The target is a PadR family transcriptional regulator from Streptosporangium.

Target sequence: MGRRTQELGRFTDVALLVLISLAEGQKHGYRMIQDIEEFSGTSLEPGTLYGALMRLEERGWIEPVTSAERRKPYRITSAGKDMLTGQLATLRRIEQEGARRTGVAWGLG

Starting binder sequence: QNKQQLRRLFRFYYSLILEIVEEEGLEDDEETERFFEEMKEQFERFVENGVSVEEAYRFFRRLFRRFRRWLRRKKKKQ

This is the structural model for those sequences.
């Protein structure tokens, strides 16, 4: 696996999972790790989650929730929701074309 | 700038451990207090000494691994 292959898609996969998790509602990091593992089967190391959170915040797609507590939940922004929606539409088109070419039928679910 | 990054990293790991401790009902456990005290003390040293975010990350990763081992032992006693 080359260096270019290793860089390709990493941010998108983890960032997408984080956005999906936060689309359900604001939450702290541990809840994100649990939620992502449940719906995607992906086990996230804390450091990987931290890196994704910092990049998503820098882009304005998530933001920390103001809190008097030391726990710092994050929430998805409207820009983040727009980004997520666009990515899901793209993934849906890709999935549909893949299914068409392989003859796979998923039903209406 | 480095101080801001160190603070964000510290808060991330602190919050992560706190969530686990609360979920497991271990808020009042003496060893939990020691983990939080160690994190705070080391964070303050990192800021004071201008430690790189990479070095601080290695510390928090090791500390989190120790926390996970302790938690597994704690749950086996239940």
């Amino acid at each position: 696996m080359g260096r270019r292959t290793q860089e390709l898609g990493r941010f998108t996969d983890v960032a997408l999972l984080v956005l999906i998790s936060l689309a359900e509602g604001q939450k702290h990091g541990y809840r994100m790790i649990q939620d992502i593992e449940e719906f995607s089967g992906t086990s996230l190391e804390p450091g990987t989650l931290y890196g994704a959170l910092m990049r998503l915040e820098e882009r304005g797609w998530i933001e920390p929730v103001t809190s008097a507590e030391r726990r710092k939940p994050y929430r998805i922004t409207s820009a983040g929701k727009d980004m997520l929606t666009g990515q899901l539409a793209t993934l849906r088109r890709i999935e549909q074309e893949g299914a068409r070419r392989t003859g796979v039928a998923w039903g209406l679910g | 700038q480095n101080k801001q990054q160190l603070r964000r990293l510290f808060r991330f790991y602190y919050s992560l451990i706190l969530e686990i401790v609360e979920e497991e009902g271990l808020e009042d456990d003496e060893e939990t207090e020691r983990f939080f005290e160690e994190m705070k003390e080391q964070f303050e040293r990192f800021v004071e000494n201008g430690v790189s975010v990479e070095e601080a990350y290695r510390f928090f990763r090791r500390l989190f691994r120790r926390f996970r081992r302790w938690l597994r032992r704690k749950k086996k006693k239940q």

All structures and binding effects described here are computed, and should be read as plausible estimates rather than measurements.

The first mutant combines E22W, E23Y and K40E. In the binder's first helix, E22 and E23 form salt bridges with target R71 and R31 respectively, while K40, in the second helix, has no steady contact. Predicted binding comes out much weaker than for the parent sequence. No reliable bound arrangement emerges, possibly because neutral aromatics cannot replace the charge pairing.

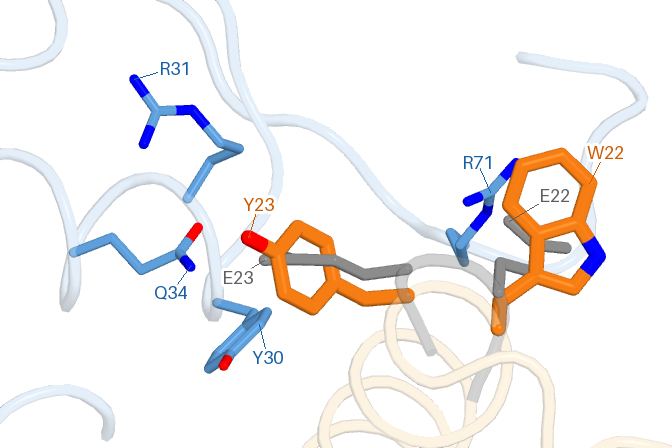
E23Y and E22W near target Y30, R31, Q34 and R71, with old side chains gray, new ones orange and target residues blue. In every panel, a dashed line is a polar contact in that particular model; only those that persist from model to model count as bonds in the text.

The mutations E19K and Y57I replace a glutamate that lies against target H28 and Y30, hydrogen bonding to the Y30 backbone, and a third-helix tyrosine that covers target G47. The modelled strength of binding shrinks. K19 still touches Y30 but loses the hydrogen bond and brings positive charge near target R71, while I57 only grazes G47. Either change could outweigh the contacts gained elsewhere.

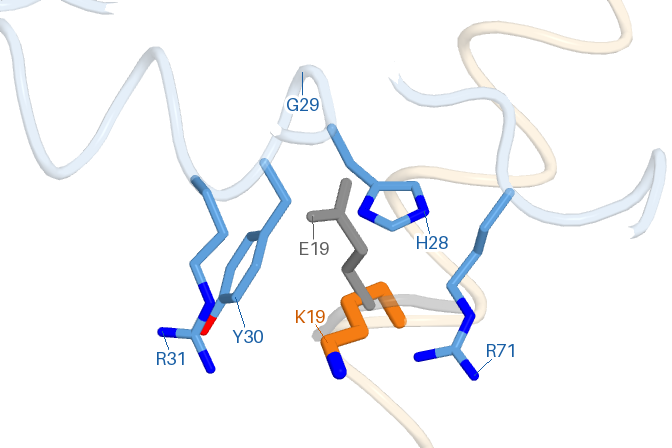
E19K with target H28, Y30, R31 and R71.

Binder Y13 and L16 both rest on target P46, and L16 also meets target Y30. Y13N with L16W is predicted to reduce binding greatly. The complex is too uncertain for contacts to be assigned, but asparagine offers the proline less nonpolar surface, and tryptophan may crowd the leucine site.

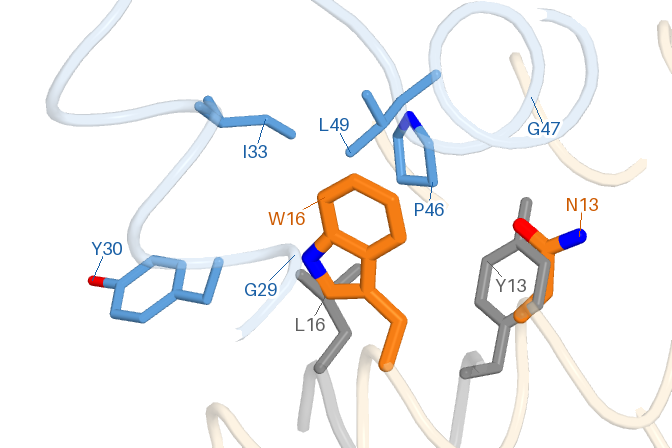
L16W and Y13N with target Y30, P46 and G47.

R8S, Y13D and E22D alter three first-helix contacts: R8 lies against target M54 and pairs with E57, Y13 covers target P46, and E22 pairs with target R71. Computed binding is far weaker than for the parent sequence, and the binder's placement is unresolved. All three side chains become shorter and may no longer reach their partners.

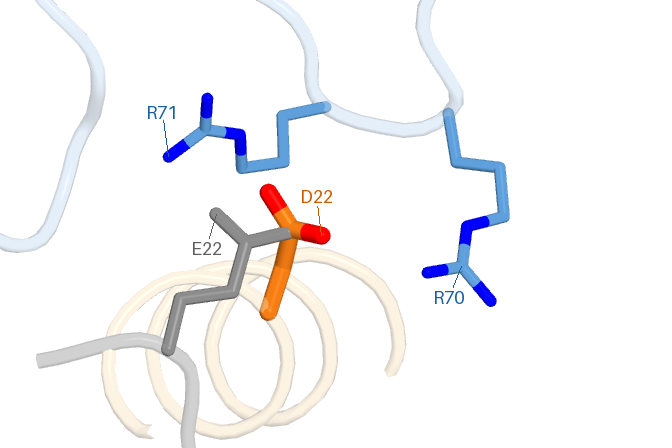
E22D with target R70 and R71.

Y13W and L16A change the binder residues over target P46 and Y30, enlarging the first and trimming the second. Predicted binding strength falls steeply, again without a dependable complex. Added bulk at 13 apparently does not compensate for lost bulk at 16, and may be a poor fit in itself.

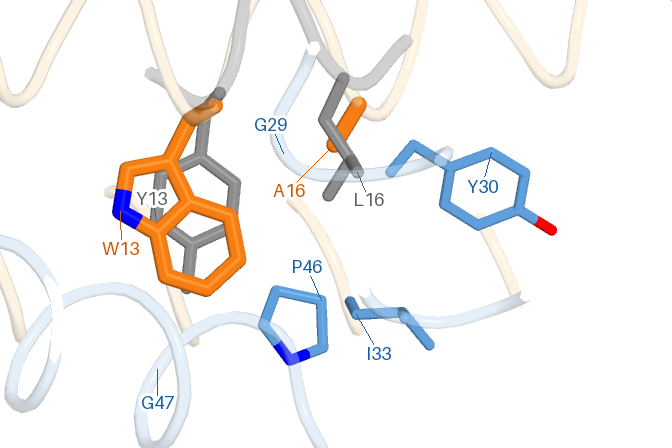
L16A and Y13W with target Y30, P46 and G47.

E19Y and I20F put aromatic rings at neighboring positions that touch target Y30, where E19 also contacts H28 and bonds to the backbone. The expected effect is a large reduction in binding. Both rings meet Y30, but the H28 contact and hydrogen bond vanish, as does the salt bridge from binder E23 to target R31. Ring contact seems a poor exchange for these polar interactions.

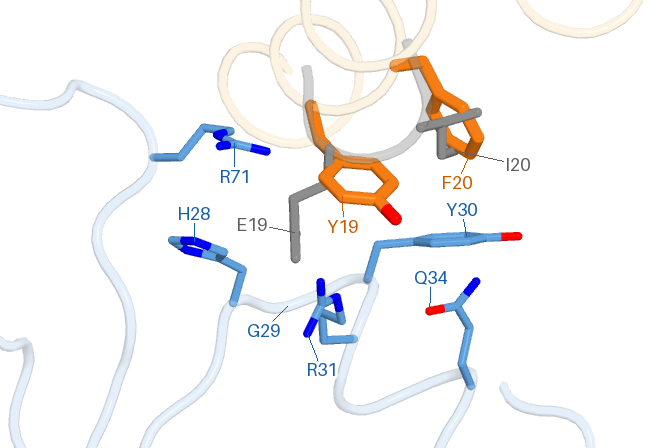
E19Y and I20F with target H28, Y30 and R31.

The next mutant carries R11Y, Y14R and E23D. Binder R11 sits near the similarly charged target K72, Y14 touches and hydrogen bonds to target R70, and E23 pairs with target R31. Predicted binding comes out about equal to that of the parent sequence, which is retained. Y11 meets target R71, R14 finds no steady partner, D23 keeps the salt bridge, and binder E19 gains a hydrogen bond to target H28. Gains and losses may cancel.

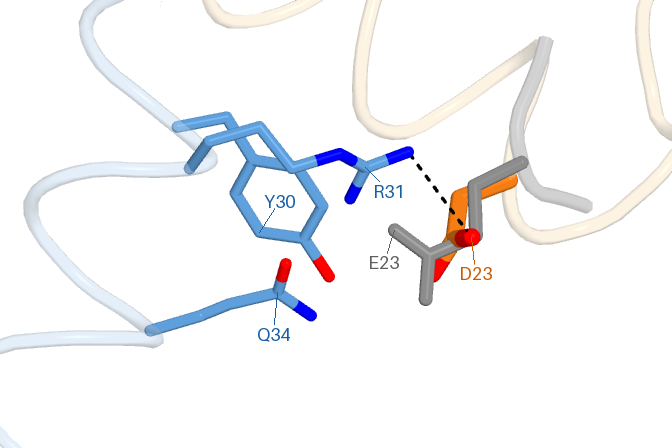
E23D with target Y30, R31 and Q34.

L16I, E19L and E22H affect the residues facing target P46 and Y30, H28 and Y30, and R71, respectively. Modelled binding weakens sharply, and no trustworthy arrangement is found. The loss of two carboxylates beside a basic stretch of the target is a plausible cause, although branched isoleucine may also fit the helix less well than leucine.

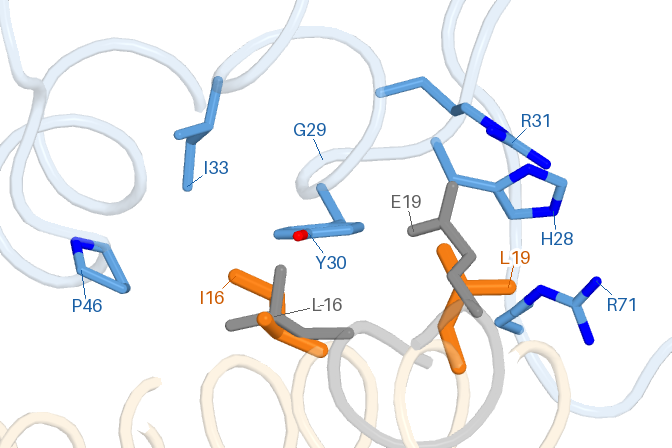
E19L and L16I with target H28, Y30, P46 and R71.

L9F, L18F and E19K replace the leucine that touches target Y50 and makes a backbone hydrogen bond with it, the leucine against target R71, and the glutamate at target H28 and Y30. Together they are predicted to cut binding severely. With the pose undetermined, crowding by the rings and repulsion between the lysine and nearby arginines remain conjectures.

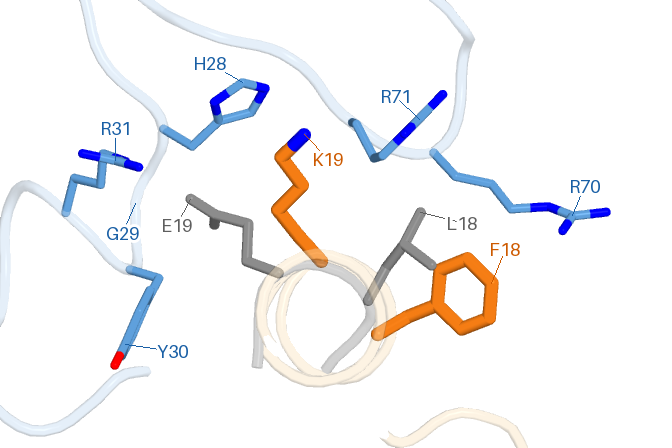
E19K and L18F with target H28, Y30, R70 and R71.

R11D reverses the charge near target K72, and F64W enlarges a third-helix ring resting on target P46. Predicted binding comes out stronger, and this mutant becomes the parent sequence. D11 has no steady contact, while W64 stays on P46. Relief of charge repulsion and a broader ring over the proline could each contribute. The earlier mutant containing R11Y also removed the positive charge without a net gain, so that explanation remains tentative.

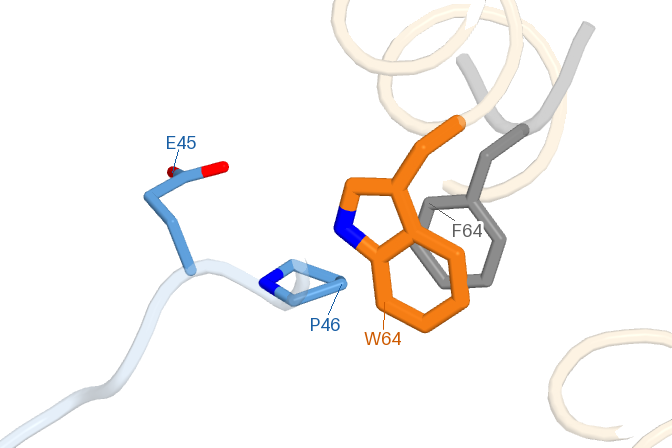
F64W with target E45 and P46.

On this background, L9M, E22Y and W64H alter the contacts with target Y50, R71 and P46, respectively. The computed strength of binding declines. Each new residue still touches its partner, and binder L18 regains contact with R71, but the backbone hydrogen bond at 9 and the salt bridge at 22 are gone. Proximity alone probably cannot replace them, and histidine gives the proline a smaller, more polar surface.

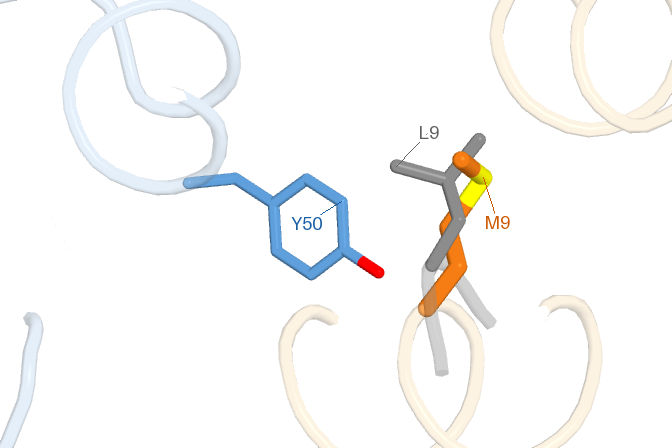
L9M with target Y50.

R8H and E19L remove the arginine at target M54 and E57 and the glutamate that now touches target H28, Y30 and R71 while bonding to the Y30 backbone. The predicted result is a large drop in binding. H8 touches M54 and hydrogen bonds to target Y50, and L19 keeps the glutamate's neighbors. However, the E57 salt bridge and the bond to Y30 disappear, and binder F12 leaves target L53. The charged groups appear to matter beyond the space they fill.

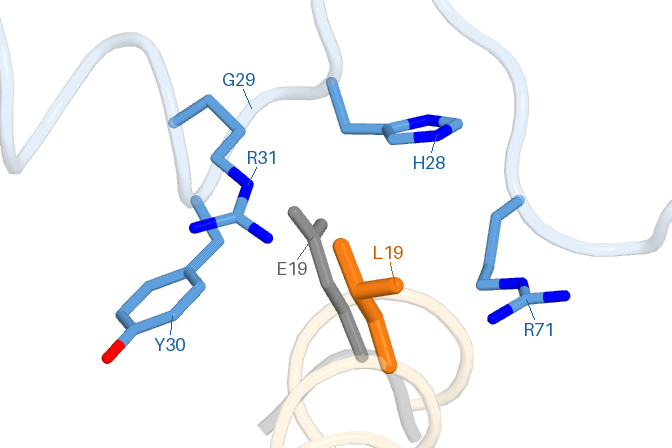
E19L with target H28, Y30 and R71.

E23Q changes a residue that, in the current parent sequence, only brushes target Y30 and Q34, while D29Y changes a binder loop residue with no steady contact. Modelled binding is about equal to that of the parent sequence, and neither mutation is kept. Q23 settles against Y30 and Y29 finds no lasting partner, suggesting that the added contact is worth little here.

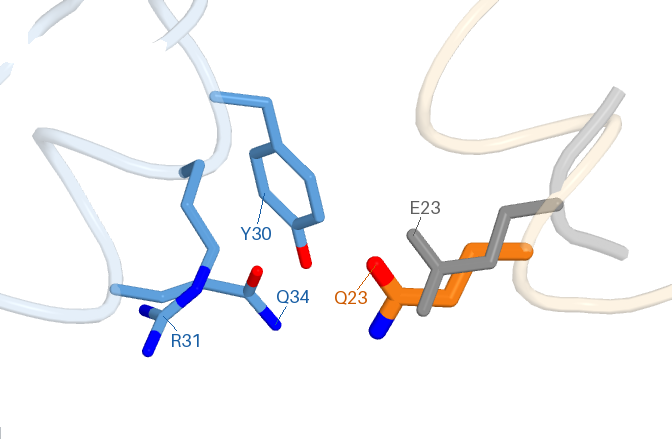
E23Q with target Y30, R31 and Q34.

R8Q and E23D replace the arginine at target M54 and E57 and the glutamate loosely adjoining target Y30 and Q34. Predicted binding strength decreases. Q8 only skims target Y50 and M54, and D23 makes marginal contact with target Y30 and R31. Since E23D was tolerated in an earlier combination, the lost salt bridge to E57 is the likelier cause.

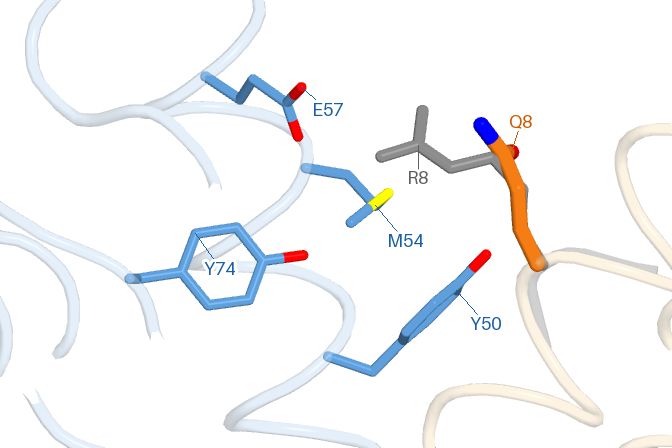
R8Q with target Y50, M54 and E57.

R8Y and L18Y, at residues facing target M54 and E57 and grazing target R70, accompany F12I, at a ring nestled among target P46, L49, Y50 and L53. These mutations are expected to reduce binding greatly. Neither tyrosine makes much contact, and I12 retains only P46 and Y50. The binder shifts, forming new contacts, including a salt bridge from its R68 to target E37, but loosening those of its L9 and E19. Losing the anchors at 8 and 12 may let the helix slide.

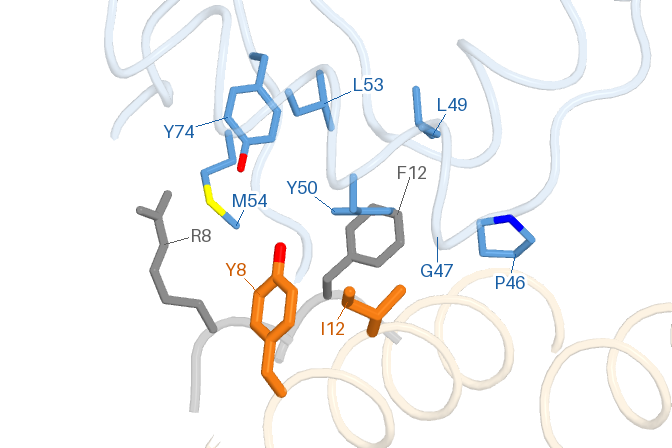
F12I and R8Y with target P46, L49, Y50, L53 and M54.

L18E, I20V and E23Q change a leucine that scarcely reaches target R70, an isoleucine against target Y30, and the glutamate that brushes Y30 and Q34. Predicted binding comes out stronger, and all three pass into the parent sequence. E18 forms a salt bridge with R70 and engages target R71 through close contact and a backbone hydrogen bond. V20, Q23 and now binder W64 all touch Y30. An acid suits this arginine-rich loop, and E23Q brought no gain alongside D29Y, so L18E is a likely contributor, although it is never tested alone.

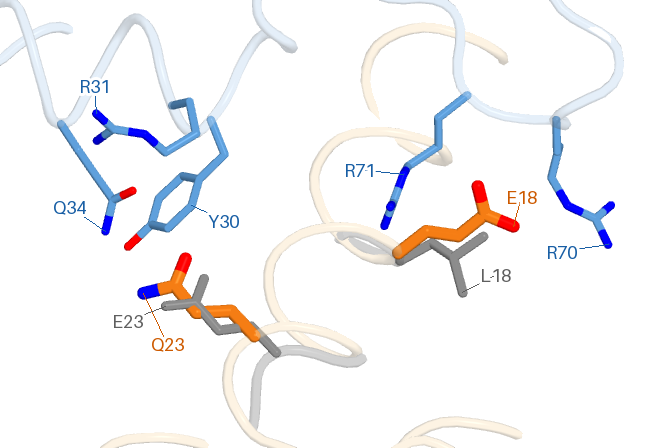
E23Q and L18E with target Y30, R31, R70 and R71.

Y13I, Y14F and E19F strip polar groups from three binder residues. Y13 covers target P46 and bonds to the G47 backbone, Y14 lies against target R70, and E19 touches target H28 and Y30 and bonds to the backbone of Y30 and R31. Computed binding strength falls substantially. I13 and F19 keep nonpolar contacts without the hydrogen bonds, and F14 loses R70. Further along the helix, binder R8 releases target M54 and E57, and L9 loses its bond to target Y50, suggesting that the polar groups help seat the whole helix.

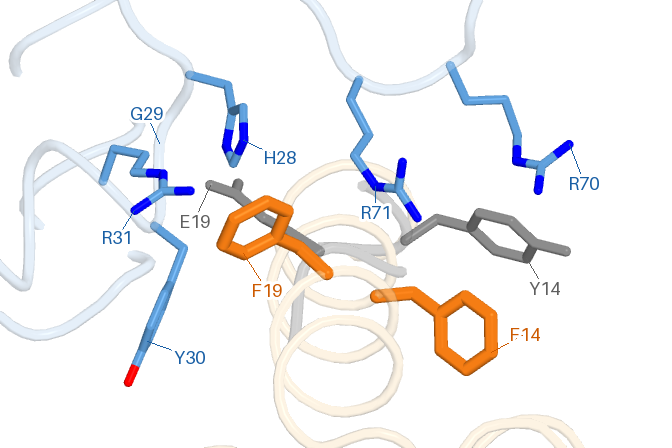
E19F and Y14F with target H28, Y30, R31 and R70.

The best design carries R11D, L18E, I20V, E23Q and F64W. Its interface is modelled with confidence, and it is predicted to bind far more strongly than the starting binder.

Final binder sequence: QNKQQLRRLFDFYYSLIEEVVEQEGLEDDEETERFFEEMKEQFERFVENGVSVEEAYRFFRRLWRRFRRWLRRKKKKQ

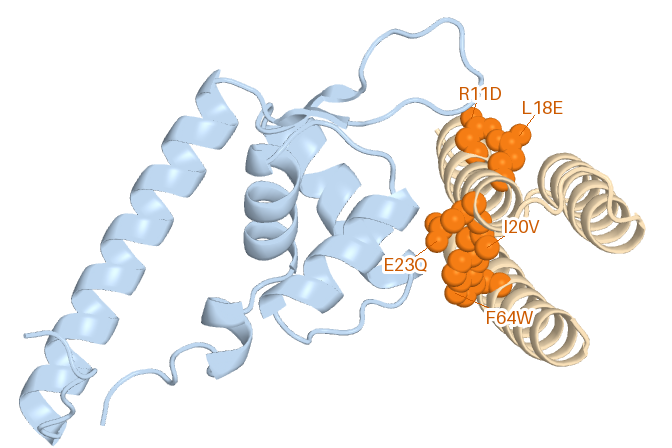
The final complex, with the target pale blue, the binder pale orange and side chains that differ from the start as orange spheres.

The predictions favor a first helix with a nonpolar center and charged anchors on either side. At the center, F12 supplies a ring for target P46, L49, Y50 and L53, L9 meets Y50, Y13 covers P46 and bonds to G47, and L16 spans P46 and Y30. The third helix adds aromatics, Y57 over target G47 and W64 over P46 and Y30, while V20 and Q23 in the first helix also border Y30. One flank favors a long positive side chain, R8, for target E57. The other favors glutamates, with E18 and E22 for target R70 and R71, and E19 for the backbone of target Y30 and R31.

Positions 11, 14 and 23 appear more tolerant, though positive charge at 11 is probably best avoided near target K72. Every mutant that replaces binder R8, L9, F12, Y13, L16, E19 or E22 is predicted to bind less well, but always in combination with other mutations, so individual costs are uncertain. Overall, the predictions argue against resizing the central side chains of the first helix, placing positive charge beside the target's arginines, and trading salt bridges or backbone hydrogen bonds for nonpolar bulk.